# Reading a three-helix minibinder against a bacterial PIN domain protein, edit by edit

The target is a PIN domain-containing protein from bacteria, and the binder is an 87-residue minibinder built from three helices. Everything below, contacts and changes in binding alike, is the output of computer modelling, and none of it was observed in an experiment.

## How the starting design sits

Target sequence: MKYLLDTHAFLWAVFSPEKLSVNAKLLIKDGENLLFLSTISFWEISLKYGLGKLELTGCVPEELPEVASAMQLELLHPSPEDMASFHRLPRVAHKDPFDRLIIWQTLQNKLHLVSKDQRLSEYQPLGLKVVW

Starting binder sequence: DEKEMSKKFYKKAKKNLDVIKRMIERVIKKVEGKPNKEIEKLLKKLEKILEKLEKRVDKRKITKKRFREIVFDIMELIQKLYKLIKK

Co-folded model of the target and the binder:
């Protein structure tokens, strides 16, 4: 199965694994699964870190790409086509731009999104597959 | 074909081990000099798991699945150690 971690799921996998659901922890540990992390998540983390709204225990944002690699996450880079077509994603909930871009990448790449956010159910009619 | 995938995985695994070792060294320095039996227990567990992982990577006797499982366990232990030194 192919999964994209949202930013919170990634941060919990690294810094607070007890906050992951049993199912999320199992699918992240299962080496048969192909796991992705959007590079948009690094931008979100770096922005929030610089604003003092996010703390990272034992590392800085610049180290997170190597940490993601160590956890065998594949990096998902935004394509120009996906970024240009982002306007086609309906505004069905009040999600910030980072979350909406990650949702769009998930849809365009036909992935399952690993997220705790219950409001993502509003994107299911658009084909979004969410697991937790 | 399998050898090529094994060599590619081996090379990536060696790089990932370097990252993991640096993270372990960082947490060891943070807990250094703090007398606590639980810290000592977790450090011993961490050392054993790391030795096992290194040995299996060096012998090229580890699956991608098992490597990820062990790395996740190492990350959990590192975070448990940080929590013990955070008030």
């Amino acid at each position: 199965m192919k999964y994209l971690l949202d930013t919170h799921a990634f941060l919990w996998a690294v810094f607070s694994p007890e906050k992951l659901s049993v199912n999320a922890k199992l699918l992240i540990k299962d080496g048969e699964n192909l796991l992705f992390l959007s590079t948009i998540s690094f931008w979100e983390i770096s922005l929030k870190y610089g604003l003092g709204k996010l703390e990272l225990t034992g590392c800085v944002p610049e180290e997170l790409p190597e940490v993601a690699s160590a956890m065998q996450l594949e990096l998902l880079h935004p394509s120009p086509e996906d970024m240009a077509s982002f306007h086609r994603l309906p505004r069905v909930a009040h999600k910030d731009p980072f979350d909406r871009l990650i949702i769009w990448q998930t849809l365009q790449n036909k992935l399952h999104l690993v997220s705790k956010d219950q409001r993502l159910s509003e994107y299911q009619p658009l084909g979004l597959k969410v697991v937790w | 074909d399998e050898k090529e995938m094994s060599k590619k995985f081996y090379k990536k695994a060696k790089k990932n081990l370097d990252v993991i070792k640096r993270m372990i060294e960082r947490v060891i320095k943070k807990v250094e000099g703090k007398p606590n039996k639980e810290i000592e227990k977790l450090l011993k567990k961490l050392e054993k798991i790391l030795e096992k992982l290194e040995k299996r990577v060096d012998k090229r006797k580890i699956t991608k699945k098992r490597f990820r499982e062990i790395v996740f366990d190492i990350m959990e232990l590192i975070q448990k150690l940080y929590k013990l030194i955070k008030k």

The binder lays helix 1 and helix 3 against the target, while helix 2 sits behind them. The target surface has three kinds of ground. There is a greasy area around V14, F15, P17, L20, I28 and M71. There is a polar stretch at S69 and Q72, with A70 between them. Around these sit charged residues: E18, E63, E66 and E74 are negative, K25 and K29 positive.

On helix 1 of the binder, N16 hydrogen-bonds to S69, V19 and M23 pack on E66, V67 and A70, and R22 and R26 form salt bridges with E66 and E63. On helix 3, F72 fills the greasy area, D73 and E76 pair with the target's lysines K29 and K25, and K83 pairs with E18. R68 reaches the backbone of the target's D30, N33 and Q72, and Y82 packs on T57 and G58.

## Helix 3 against the greasy area, with a look at helix 2

Trial 1 was K83->R. K83 sits toward the end of helix 3, where its positive charge formed a salt bridge with the target's E18. Relative to the parent sequence, the predicted affinity was neither raised nor lowered, so K83 stayed. R83 made the same salt bridge in the model. Both side chains are long and positively charged, which probably explains why one could stand in for the other.

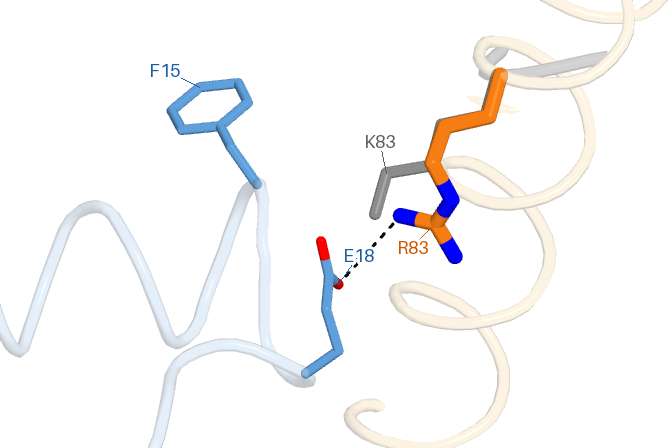
Close-up of K83->R near the target's F15 and E18, with the old side chain in gray, the new one in orange and the target's residues in blue. The close-ups each come from a single predicted structure, whose polar contacts are dashed; only those that persist from model to model count as bonds in the text.

Trial 2 was D58->K, on helix 2. D58 had no lasting contact with the target, so the edit swapped a negative charge for a positive one away from the interface. The variant was modelled as a binder equivalent to the parent sequence, which was kept. K58 found no lasting contact either. A residue that doesn't reach the target has little direct say in binding, even when its charge is reversed.

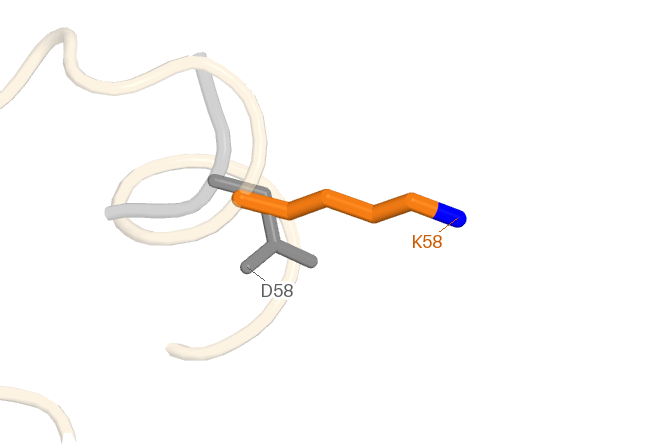
Close-up of D58->K, where no target residue is close enough to be drawn.

Trial 3 was F72->L, at the greasy heart of helix 3. F72 packed on the target's L20, K25, I28 and K29. The edit kept the position nonpolar but gave up the aromatic ring for a smaller side chain. The model called it a neutral change for binding, and F72 stayed. L72 packed on I28, K29 and M71, letting go of L20 and K25. Elsewhere, the binder's K12 and N16 picked up hydrogen bonds to Q72 and V71 packed on A70, while N16 lost its bond to the backbone of S69 and R68 no longer packed on G31. Leucine is still greasy enough to cover much of this area, which may be why the smaller side chain cost nothing visible.

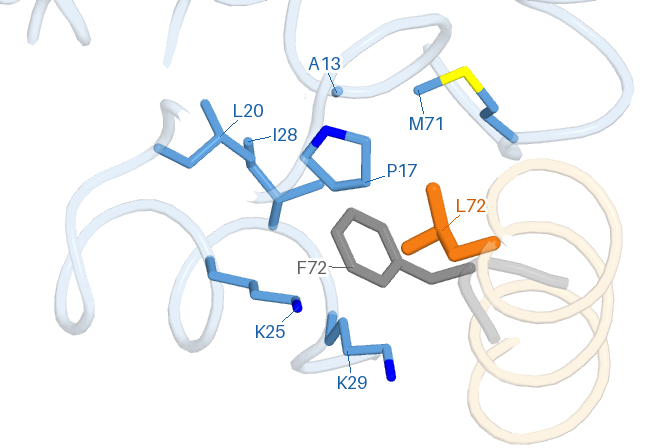
Close-up of F72->L among the target's A13, P17, L20, K25, I28, K29 and M71.

Trial 4 was M75->L, one turn further along helix 3. M75 packed on the target's V14. After this edit, the predicted affinity for the target was the same, and the parent sequence went on unchanged. L75 packed on M71 instead of V14. One nonpolar side chain had replaced another and found a nonpolar neighbor, so a level result is unsurprising.

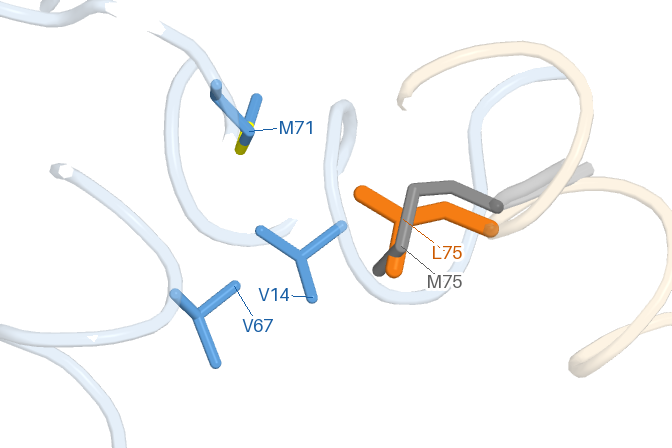
Close-up of M75->L near the target's V14, V67 and M71.

## Helix 1 over the polar stretch

Trial 5 was N16->D. N16 faces the target's polar stretch, where it hydrogen-bonded to both the side chain and the backbone of S69 and packed on A70. The edit is nearly the same size but brings a negative charge. So, the N16->D variant versus the parent sequence: it was predicted to bind tighter, and D16 was carried forward.

D16 hydrogen-bonded to the side chains of S69 and Q72 and still packed on A70. The binder's K12, one turn earlier on the same helix, now hydrogen-bonded to the backbone and side chain of S69 and to Q72. A likely reading is that a charged acid is a strong hydrogen-bonding partner for this polar stretch. K12's new contacts may have contributed too, and the model doesn't separate the two effects.

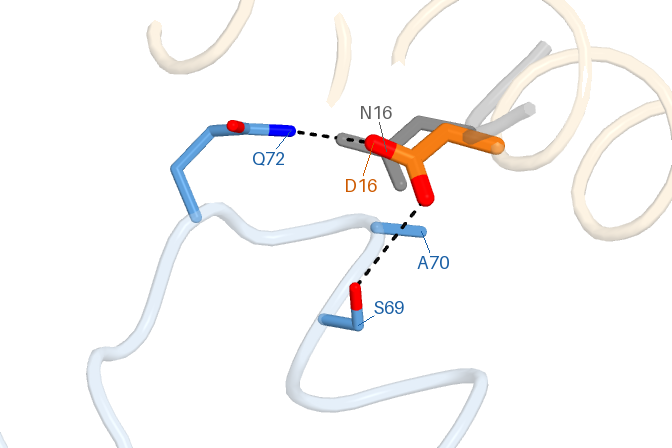
Close-up of N16->D near the target's S69, A70 and Q72.

## Charges and the aromatic ring on helix 3, with D16 in place

Trial 6 was K83->R again, now tried beside D16. K83 still formed its salt bridge with the target's E18. With the edit in place, predicted binding stayed level, and lysine was kept. This time R83 held no lasting contact with the target. Since the salt bridge vanished without a visible penalty, this pairing probably adds little to the prediction. That would fit a flexible charged pair at the edge of an interface.

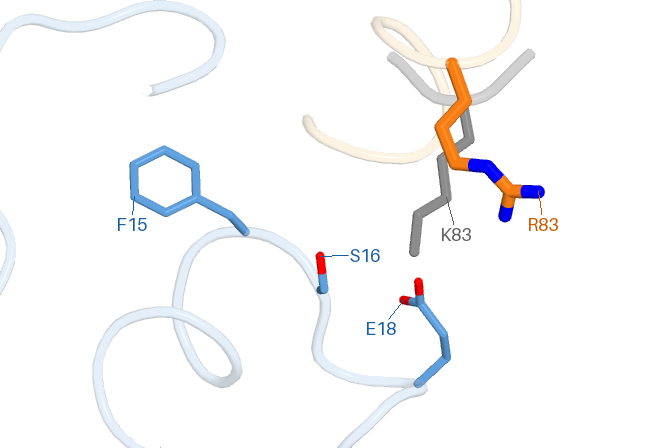
Close-up of K83->R near the target's F15, S16 and E18.

Trial 7 was E25->K, on helix 1. E25 had no lasting contact with the target, although its neighbor R26 did. The edit reversed the charge. Relative to the parent sequence, computed affinity was neither raised nor lowered, and E25 remained. K25 on the binder also stayed clear of the target, while R26 additionally packed on the target's G58. That small extra contact didn't show up as better binding.

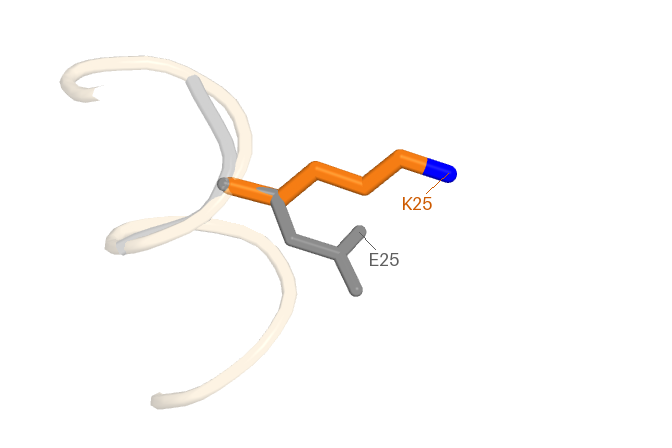
Close-up of E25->K, where no target residue is close enough to be drawn.

Trial 8 was D73->N, on helix 3. D73 formed a salt bridge with the target's K29, and the edit removed the charge while keeping the size. The variant was expected to behave as a binder equivalent to the parent sequence, so D73 stayed. N73 kept hold of K29 through a hydrogen bond, and R26 again packed on G58. A polar side chain of the same size seems able to do this job without the charge.

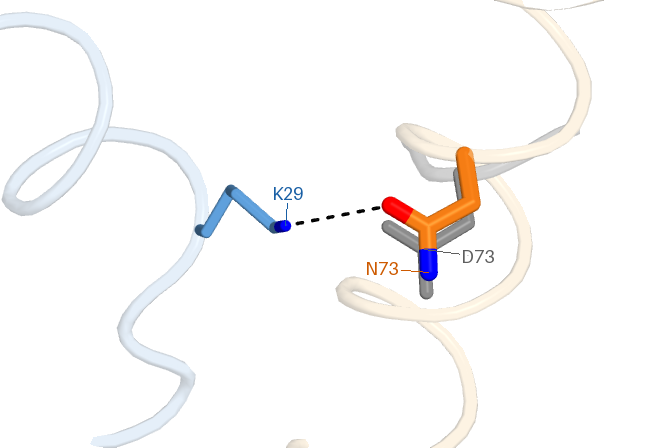
Close-up of D73->N near the target's K29.

Trial 9 was F72->Y. F72 was still packing on the target's L20, K25, I28 and K29, and the edit kept the ring but added a hydroxyl. In the prediction it was a neutral change for binding, and phenylalanine was retained. Y72 packed on I28, K29 and M71 and hydrogen-bonded to the backbone of M71. The binder's M75 gained packing on M71, while K12 lost its bond to Q72. The new hydrogen bond may have been offset by the cost of placing a polar group in greasy surroundings.

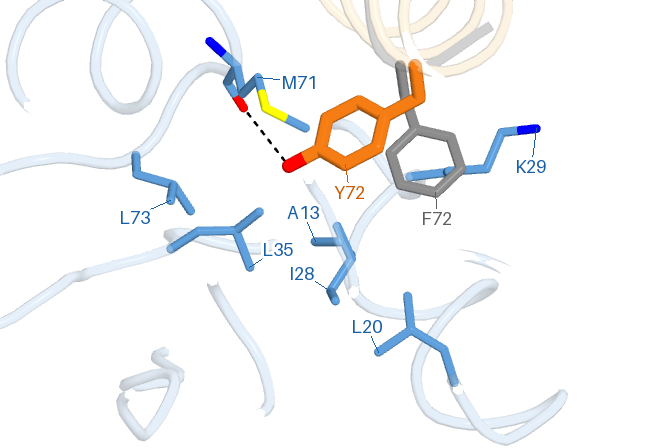
Close-up of F72->Y among the target's A13, L20, I28, K29, L35, M71 and L73.

## The helix 3 side of Q72

Trial 10 was F67->M. F67 packed on the target's Q72, a polar residue, and the edit replaced a rigid aromatic ring with a slimmer, more flexible nonpolar chain. After it, the affinity for the target was predicted to be higher, and M67 joined D16 in the parent sequence.

M67 packed on Q72 just as F67 had. What changed was next to it: the binder's K64 now packed on Q72 and formed a salt bridge with the target's E74. Perhaps the flexible methionine adapts better to this spot than the ring did. The contact at position 67 itself looks the same, so the contacts alone don't settle the cause.

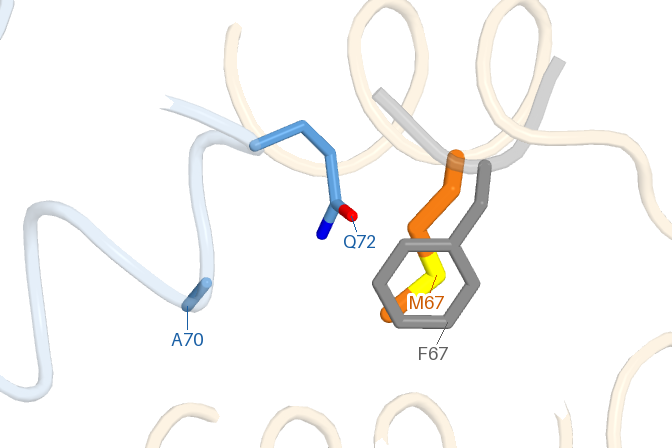
Close-up of F67->M near the target's A70 and Q72.

## Back to helix 2 and helix 1

Trial 11 was K41->E, on helix 2. K41 made no lasting contact with the target, and the edit reversed its charge. So, the K41->E variant versus the parent sequence: the two were predicted to bind the same, and K41 stayed. E41 didn't reach the target either, which agrees with what D58->K showed on the same helix.

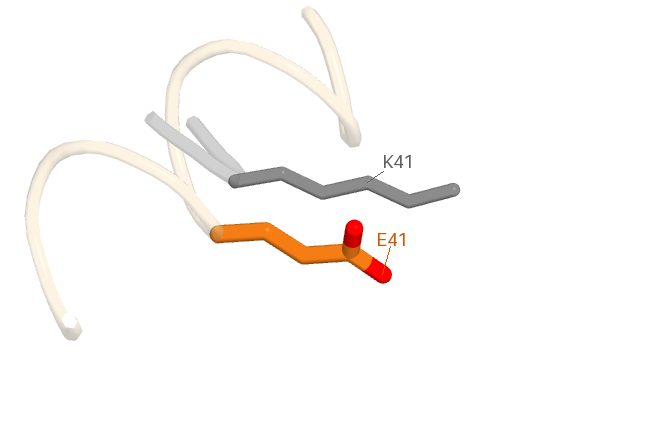
Close-up of K41->E, where no target residue is close enough to be drawn.

Trial 12 was V19->T, on helix 1. V19 packed on the target's E66, and the edit traded a nonpolar side chain for one of similar size with a hydroxyl. With threonine in place, modelled binding stayed level, and valine was kept. T19 packed on E66 as before. The similar shape probably preserved the contact, and the added polarity made no new one.

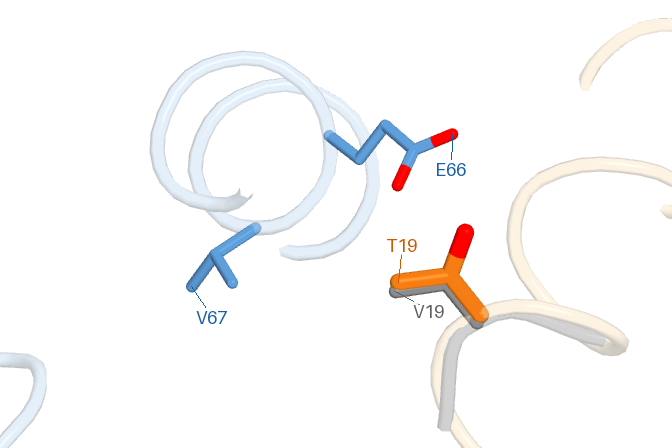
Close-up of V19->T near the target's E66 and V67.

Trial 13 was K12->Q, also on helix 1. K12 hydrogen-bonded to the backbone and side chain of S69 and to Q72. The edit kept a polar side chain but made it shorter and uncharged. Relative to the parent sequence, the predicted affinity was neither raised nor lowered, and K12 was retained. Q12 kept only the hydrogen bond to the side chain of S69. Losing the other bonds without a visible cost suggests that they were worth little, perhaps because D16 already serves the same two target residues.

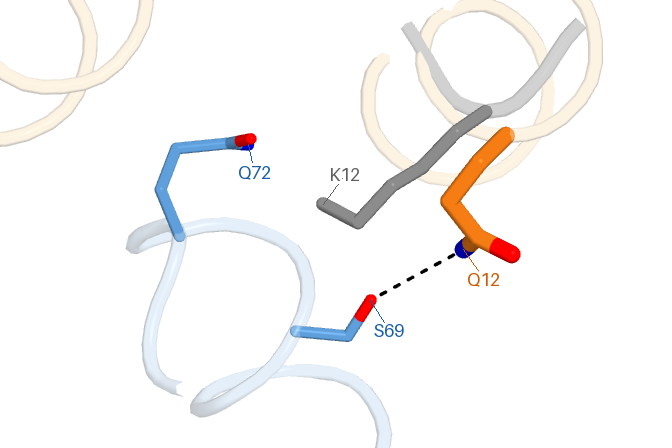
Close-up of K12->Q near the target's S69 and Q72.

## The outer positions of helix 3

Trial 14 was K83->R once more, now with both D16 and M67 present. K83 formed its usual salt bridge with the target's E18. The variant was again modelled as equivalent to the parent sequence, and lysine stayed. R83 formed the salt bridge here, as it had in the starting design. Across all three backgrounds the prediction was level, whether or not that bridge was present.

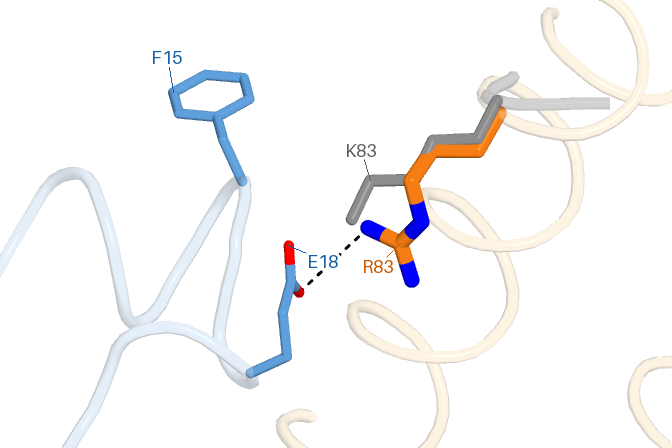
Close-up of K83->R near the target's F15 and E18.

Trial 15 was K64->R. K64 packed on the target's Q72 and formed a salt bridge with E74, the contacts that had appeared alongside M67. The edit kept the positive charge on a bulkier group. It was computed to be a neutral change for binding, and K64 remained. R64 made only loose contact with Q72 and lost the bridge to E74. That weakens the idea that K64's contacts explain the benefit predicted for M67.

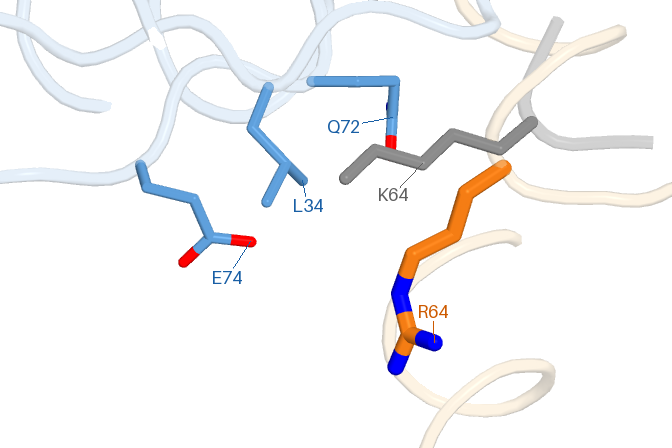
Close-up of K64->R near the target's L34, Q72 and E74.

Trial 16 was K65->S. K65 packed on the target's G31, in a loop, and the edit cut a long charged side chain down to a small polar one. After it, the affinity for the target was expected to be the same, and K65 was left alone. S65 still packed on G31. Glycine has no side chain to grip, so a long partner may have little advantage there.

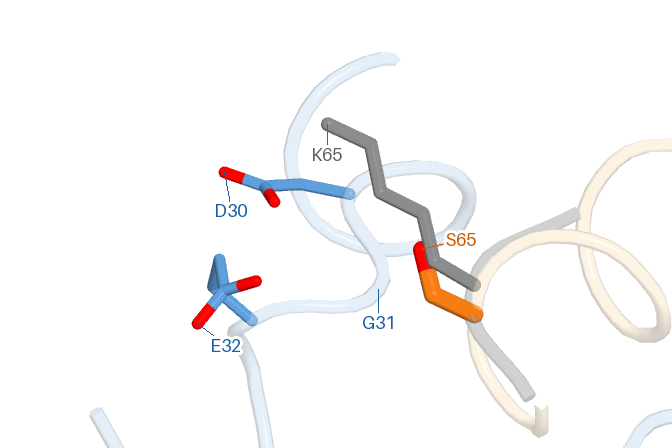
Close-up of K65->S near the target's D30, G31 and E32.

Trial 17 was E69->Q. E69 touched the target's K29 only lightly, and the edit removed its negative charge at nearly constant size. So, the E69->Q variant versus the parent sequence: they were predicted to bind the same, and E69 stayed. Q69 touched K29 just as lightly. Where a contact is this loose, the charge probably matters little.

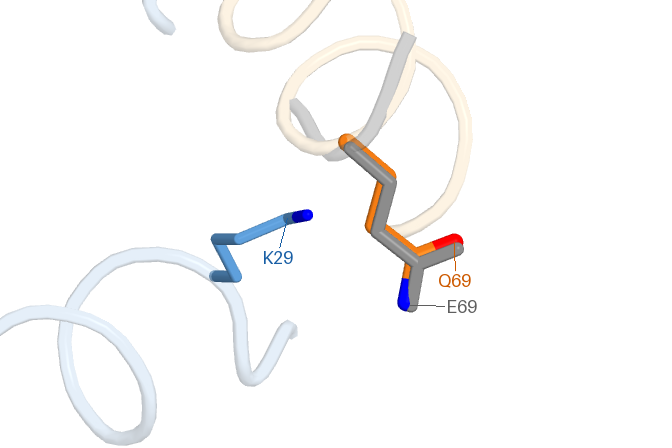
Close-up of E69->Q near the target's K29.

## The final design

The overall best is the starting design with N16->D and F67->M, and it is predicted to bind better than the start.

Final binder sequence: DEKEMSKKFYKKAKKDLDVIKRMIERVIKKVEGKPNKEIEKLLKKLEKILEKLEKRVDKRKITKKRMREIVFDIMELIQKLYKLIKK

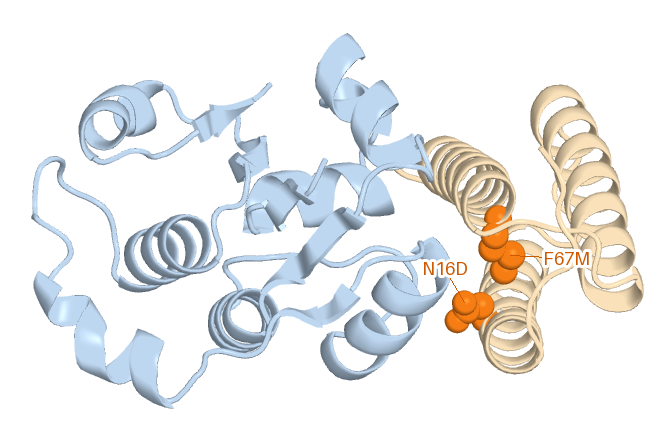
The whole final complex, with the target in pale blue, the binder in pale orange and the side chains that differ from the start as orange spheres.

## What this target wants from a binder

The predictions favor a helix that presents a short acid to the target's S69 and Q72. D16 does this, and it was the only edit on helix 1 predicted to help. Beside it, position 12 accepts lysine or glutamine, and position 19 accepts valine or threonine.

On helix 3, they favor a flexible nonpolar side chain against Q72, with M67 preferred to phenylalanine, though the reason remains uncertain. Position 72 should stay large and mostly nonpolar to cover I28 and the carbon chain of K29. Phenylalanine, leucine and tyrosine all did so equally well in the model. Position 75 takes methionine or leucine.

Charge should complement the target. The binder's R22 and R26 face E66 and E63, and E76 faces K25, so like charges are best avoided there. That advice rests on general chemistry, because none of these three was varied. Nor was R68, which reaches several backbone positions in the final model and seems sensible to keep. At positions 73 and 83 the exact pairing looked forgiving: asparagine matched aspartate, and arginine matched lysine.

Finally, there is little to be gained from counting contacts. Several edits added or lost a hydrogen bond or salt bridge with no predicted effect, and charge swaps at 25, 41 and 58, away from the target, did nothing visible. The predictions favor spending effort on the surface around S69 to Q72, where both helpful edits sit.